A binder for this site has to cover exposed hydrophobic and aromatic side chains while finding partners for the hydroxyls, backbone groups and charges scattered among them. The target is a non-specific lipid-transfer protein from Poales, and the starting design is a helical minibinder of 69 residues. All structures and binding effects here come from computer models of the interface, with nothing measured.

Target sequence: MKSTSIAGILLLMMLWNVYMATEGVRAMSCGNVSLNLGTCMYYLAGIEPRPPFSCCDGVRHLKSLAVSTADRRLACHCMRVAVDRYTGLRNDLFKTLPDVCCASLSFSVDLEKCDEIP

Starting binder: NEELRKAFEAFKKKKEEEFAEYLKKAEAALIGQGVSETNRRKILLMKEHEFYTALFLLQDDFDAMMAAQ

This is the structural model for those sequences.
């Protein structure tokens, strides 16, 4: 029954339109990382010299979500994917963002070494 | 399951191609309106963020659907 497979794809296509307009997911995922860091983008691209408070709120939220080693490594991977795809994001600004937001981590974030995060 | 994965990848590829064309047109329109380079970077970056966030969320749901199989 090919119609079952096509119905599944049609559902994903409908969800595409919903996702273009919505926010808010709890589990660690690249969608969740992207939602929480949305207002950081101008800072992370070097366009603005300081992140807004809403950016730093998202950083703190991600810090609270990243309770396991797997969560922290996944978040790092998601940020690396963003740097590879978005135009002009600066890797060095991702590394310093927790400290700039006064949400310091006990470990260094190096997007080239996500698998080394404790 | 392989047919579903191929269809999903084709859908993503098509959306990425459409988005690339959209960005090209959007930048040209902003230049024609006299928008500064800095403001063009800001506008286009947020459009990139909106697009890739939607793509990531869609990928998350696809992965969840496949795992439930």
């Amino acid at each position: 029954m090919k119609s079952t497979s096509i119905a599944g794809i049609l559902l994903l296509m409908m969800l595409w339109n919903v996702y273009m307009a919505t926010e808010g997911v709890r589990a660690m995922s690249c969608g969740n990382v992207s939602l929480n860091l949305g207002t950081c983008m101008y800072y992370l691209a070097g366009i603005e010299p300081r992140p807004p408070f809403s950016c730093c709120d998202g950083v703190r939220h991600l810090k609270s979500l990243a309770v396991s080693t797997a969560d922290r490594r996944l978040a790092c991977h998601c940020m690396r994917v963003a740097v590879d795809r978005y135009t002009g994001l600066r890797n060095d600004l991702f590394k310093t963002l927790p400290d700039v937001c006064c949400a310091s981590l006990s470990f260094s974030v190096d997007l080239e070494k996500c698998d080394e995060i404790p | 399951n392989e047919e579903l994965r191929k269809a999903f990848e084709a859908f993503k590829k098509k959306k990425e191609e459409e988005f690339a064309e959209y960005l090209k047109k959007a930048e040209a329109a902003l230049i024609g309106q006299g928008v500064s380079e800095t403001n063009r970077r800001k506008i286009l970056l947020m459009k990139e963020h909106e697009f890739y966030t939607a793509l990531f969320l869609l990928q998350d749901d696809f992965d969840a659907m496949m795992a439930a199989q």

Each variant makes one mutation in the running best, which at first is the starting design.

With binder Asp60 changed to Tyr, predicted binding is worse than that of the starting design. The aspartate, on the binder's second helix, hydrogen-bonds to target Ser29 and the backbone of Gly31. A bulky ring probably cannot reproduce those bonds, though the tyrosine variant cannot be placed reliably enough to tell.

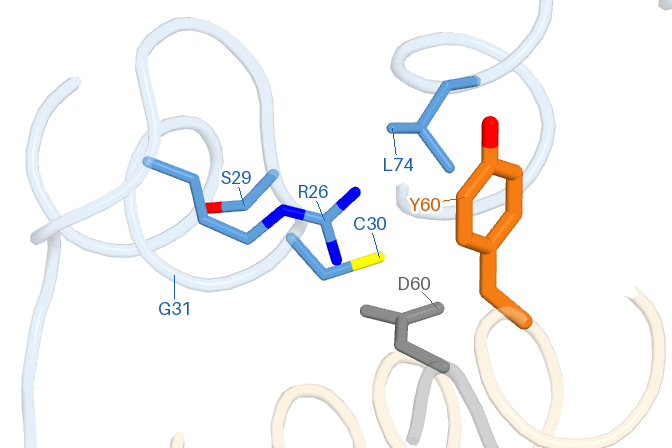
Binder Asp60 to Tyr near target Ser29, Cys30 and Gly31, with the old side chain in gray, the new one in orange and target residues in blue. Only one of the repeated predictions is pictured each time, with dashes for its possible hydrogen bonds; the text follows the consensus of the predictions, so the two can differ.

The computed effect of Leu4 to Phe, on the binder's first helix, is detrimental. Leucine rests against target Ser5 and Ile9. The larger, stiffer phenylalanine may fit poorly there, but this complex is also too uncertain to interpret.

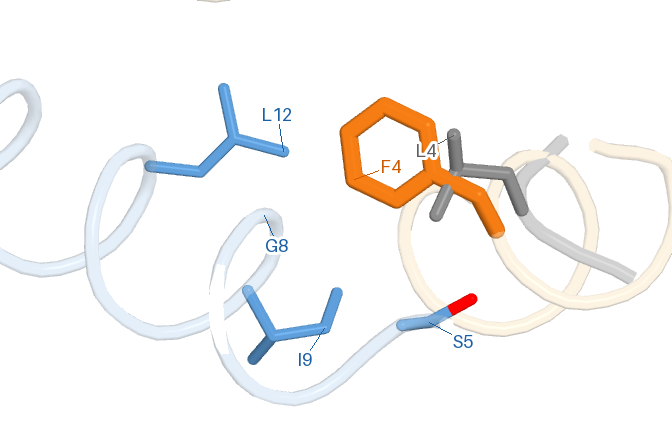
Binder Leu4 to Phe, with target Ser5, Ile9 and Leu12.

Phe11 to Trp, further along that helix, is likely a wash. Either ring lies against target Met13 and Trp16, so the extra bulk finds no new partner, and binder Lys15 loses its contact with Trp16. Phenylalanine stays.

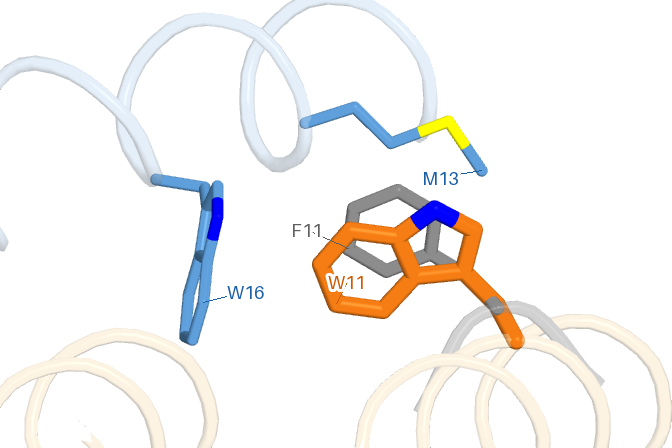
Binder Phe11 to Trp beside target Met13 and Trp16.

In the binder's second helix, Glu48 to Gln increases predicted affinity. Glutamate hydrogen-bonds to both the backbone and side chain of target Thr87, while glutamine keeps only the backbone bond. Elsewhere, binder Met46 gains target Met41, while binder Leu4 and Leu45 lose target Ile9 and Tyr86, respectively. These contacts do not explain the gain, although a neutral amide may cost less than a charge to withdraw from water. Gln48 is carried forward.

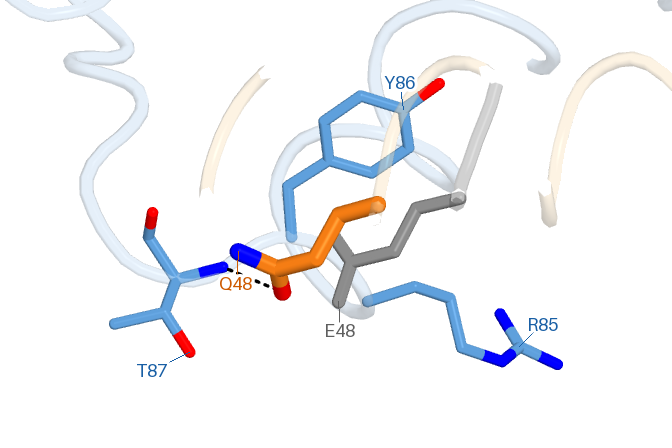
Binder Glu48 to Gln, with target Arg85, Tyr86 and Thr87.

In the Asp61 to Gln variant, the modelled interaction is strengthened. This second-helix aspartate bonds to target Tyr19 in the starting design but has no consistent partner in the running best. Glutamine, longer and uncharged, reaches target Leu15 and Tyr19 and may be better tolerated beside such hydrophobic groups. Gln61 joins the running best.

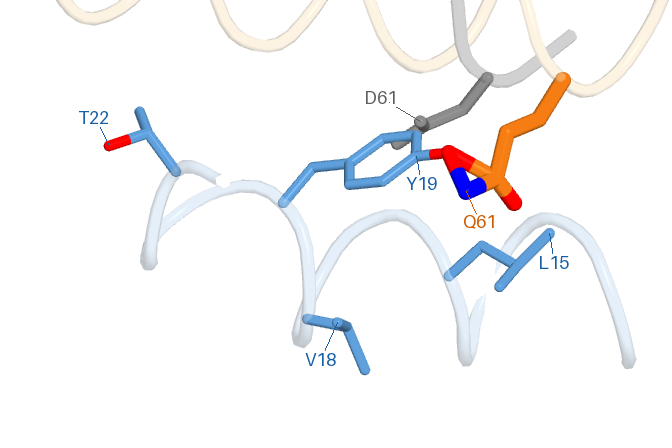
Binder Asp61 to Gln near target Leu15 and Tyr19.

The model says that Leu45 to Ile greatly strengthens the interface. From the second helix, leucine touches target Met41 and Tyr42. Isoleucine keeps both and adds Ala45, Tyr86 and Leu89, while binder Gln48 settles against target Thr87. Since the two side chains are isomers, the gain probably comes from shape: branching nearer the backbone seems to suit the space between the target's helix and the neighboring loop. Ile45 is kept.

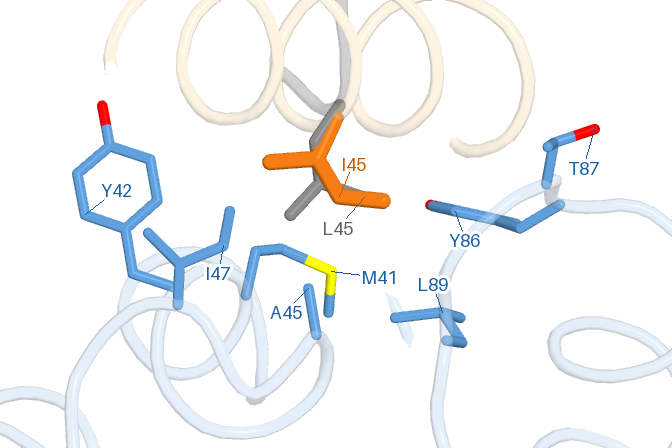
Binder Leu45 to Ile among target Met41, Tyr42, Ala45, Tyr86 and Leu89.

After Ile45 to Val, binding is expected to be worse than that of the running best. Valine retains only target Met41 and Tyr42. The binder also shifts, and its His49 trades a hydrogen bond to the backbone of target Ser34 for simple packing. Valine branches like isoleucine but is a carbon smaller, suggesting that this position needs reach as well as branching.

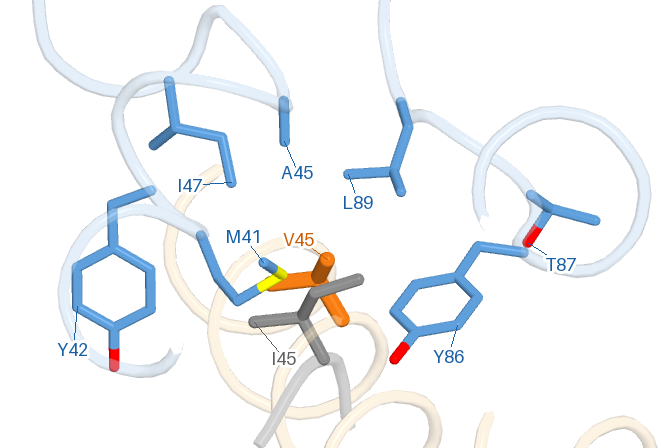
Binder Ile45 to Val, with target Met41, Tyr42, Ala45, Tyr86 and Leu89.

The predicted effect of Gln61 to Phe is neutral. In the running best, which now carries Ile45, the glutamine no longer holds a stable contact. Phenylalanine meets target Leu12, Met13, Leu15 and Trp16, yet gains nothing overall, so Gln61 stays. Perhaps the earlier benefit at this position owes more to removing a charge than to any particular packing.

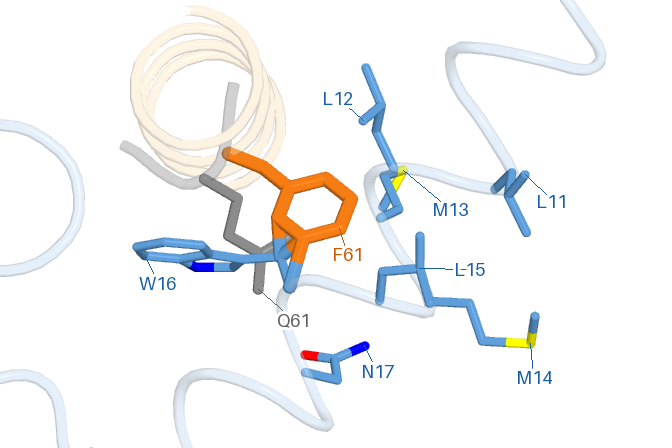
Binder Gln61 to Phe near target Leu12, Met13, Leu15 and Trp16.

Ala54 to Ser probably makes no difference to binding. Although this second-helix alanine touches the target in the starting design, neither it nor serine does so consistently now. The added hydroxyl has no evident partner, and alanine remains.

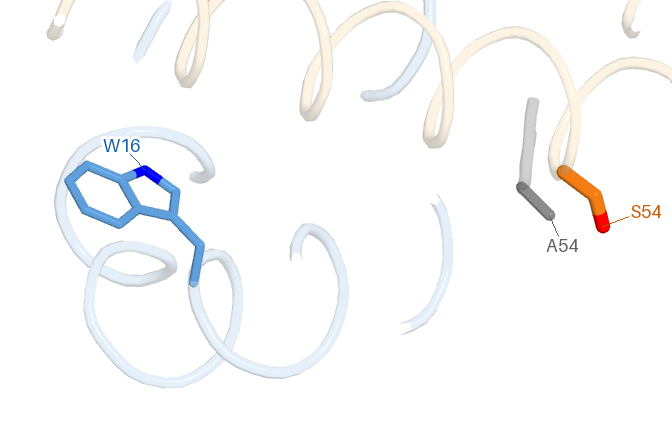
Binder Ala54 to Ser, with target Trp16.

Changing Arg41 to Val, early in the second helix, lowers the binder's computed affinity. Arginine lies against target Ile47 and hydrogen-bonds to the backbone of target Ala45. Valine preserves the Ile47 contact, but its side chain cannot donate a hydrogen bond, which plausibly accounts for the loss.

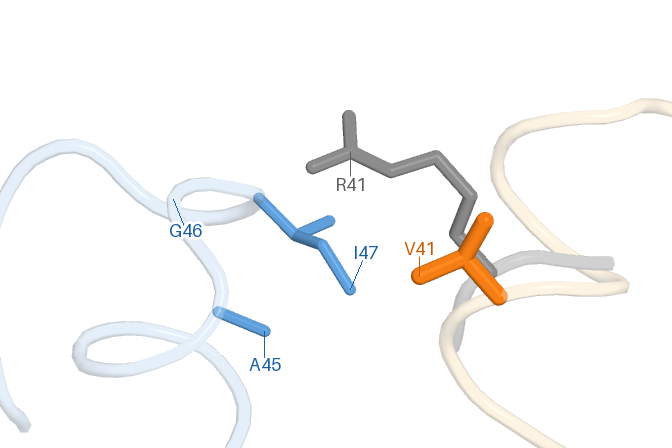
Binder Arg41 to Val beside target Ala45, Gly46 and Ile47.

In the Gln48 to Ile variant, the predicted interaction is weakened. Glutamine contacts target Tyr86 and Thr87 and bonds to the Thr87 backbone, whereas isoleucine touches only Tyr86. Binder His49 picks up a contact with target Ser34 and a hydrogen bond to Tyr86, apparently too little to replace the amide's hold on the loop.

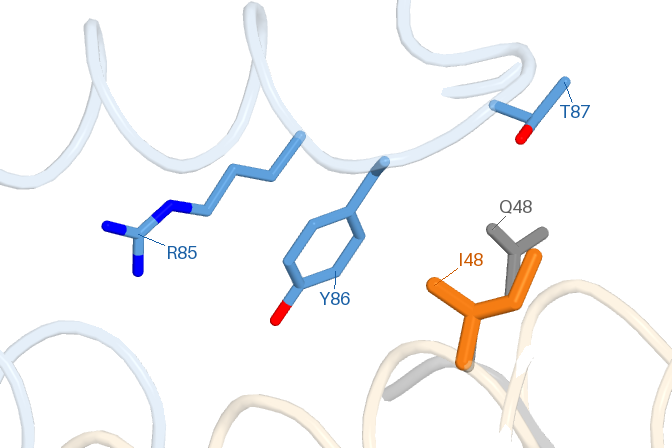
Binder Gln48 to Ile, with target Arg85, Tyr86 and Thr87.

According to the model, Ala7 to Trp leaves the interface about as strong as before. Neither residue engages the target steadily from this first-helix position, so the large ring seems to have nothing to bury itself against. The mutation is not kept.

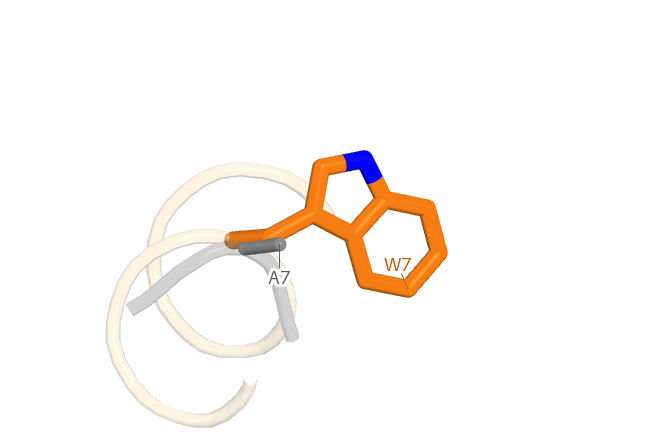
Binder Ala7 to Trp, with no target residue near enough to show.

With Met46 changed to Ile, predicted binding is on par with that of the running best. On the second helix, methionine spans target Met41 and Tyr42, while isoleucine reaches only Tyr42. The Met41 contact appears dispensable from this position, but with no gain, methionine stays.

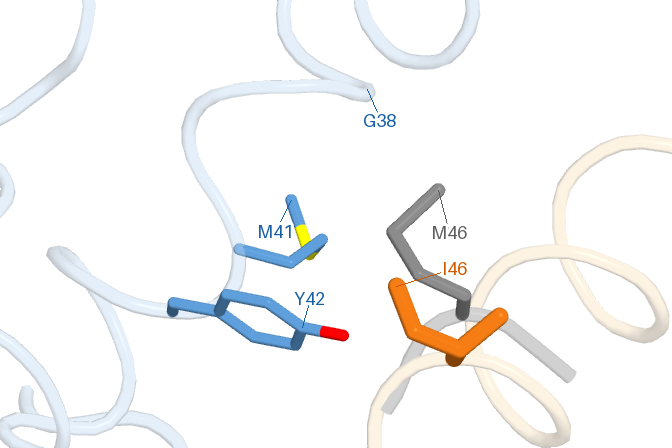
Binder Met46 to Ile near target Gly38, Met41 and Tyr42.

The modelled effect of Gln48 to Gly is severely detrimental. Glycine gives up the packing and hydrogen bond with target Thr87 and only grazes Tyr86, and binder His49 loses its own contact with that tyrosine. Glycine also tends to destabilize helices. Together, these costs may explain why it fares so poorly, beyond the plain setback seen with isoleucine.

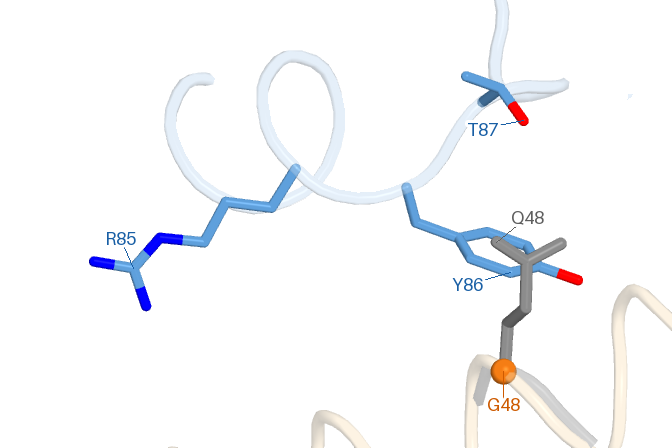
Binder Gln48 to Gly beside target Arg85, Tyr86 and Thr87.

Lys42 to Leu is likely a major setback. This second-helix lysine lies along target Tyr42, Ile47 and Glu48, forming a salt bridge with the glutamate. Leucine keeps the tyrosine and isoleucine contacts but loses the glutamate entirely, and binder Ile45 parts from target Met41. The missing charge pair is the most plausible cause.

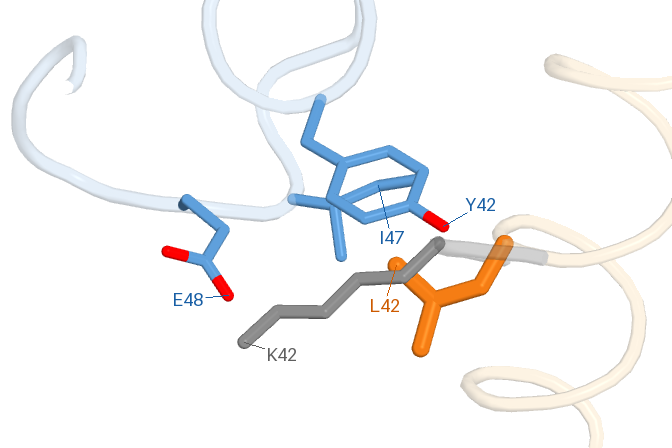
Binder Lys42 to Leu, with target Tyr42, Ile47 and Glu48.

Near the end of the second helix, Phe62 to Tyr leaves the binder's expected affinity essentially unchanged. Phenylalanine touches target Ile9, while tyrosine has no persistent partner, which suggests that this contact contributes little. The running best stands.

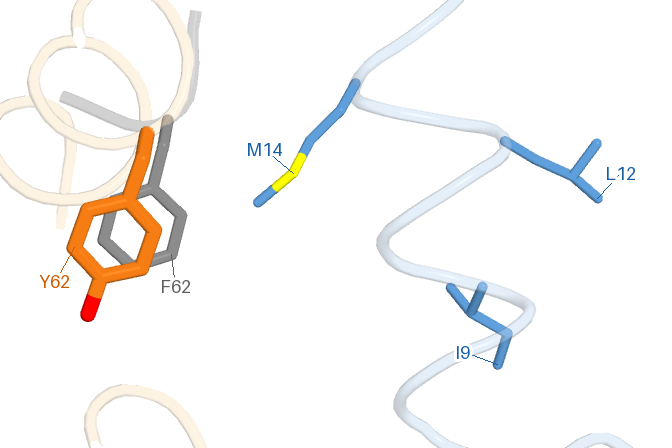
Binder Phe62 to Tyr near target Ile9, Leu12 and Met14.

The best design overall combines Leu45 to Ile, Glu48 to Gln and Asp61 to Gln. It is predicted to bind far better than the starting design, and its interface is modelled with confidence.

Final binder: NEELRKAFEAFKKKKEEEFAEYLKKAEAALIGQGVSETNRRKILIMKQHEFYTALFLLQDQFDAMMAAQ

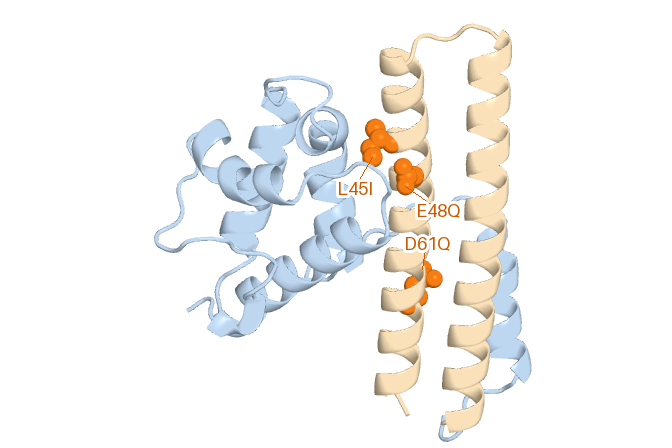
The final complex, with the target in pale blue, the binder in pale orange and the side chains that differ from the start as orange spheres.

The predictions favor a binder that meets this target mainly through its second helix. At binder position 45, they prefer isoleucine, which links target Met41, Tyr42 and Ala45 to Tyr86 and Leu89 as neither leucine nor valine does. Around it, they favor polar side chains with specific partners: Lys42 for the charge of target Glu48, Arg41 for the backbone of target Ala45, and a neutral Gln48 for the backbone of target Thr87. Further along, they favor keeping Asp60 beside target Ser29 and Gly31, with an uncharged residue at binder position 61. Binder His49, Tyr52, Thr53, Phe56 and Leu57 line the interface in between, though no variant tests them.

The changes to avoid, on these predictions, are hydrophobic replacements for the polar side chains at binder positions 41, 42 and 48, glycine at 48, and aromatic rings at 4 and 60. The mutations tried at 7, 11, 46, 54 and 62 are tolerated but bring no computed gain.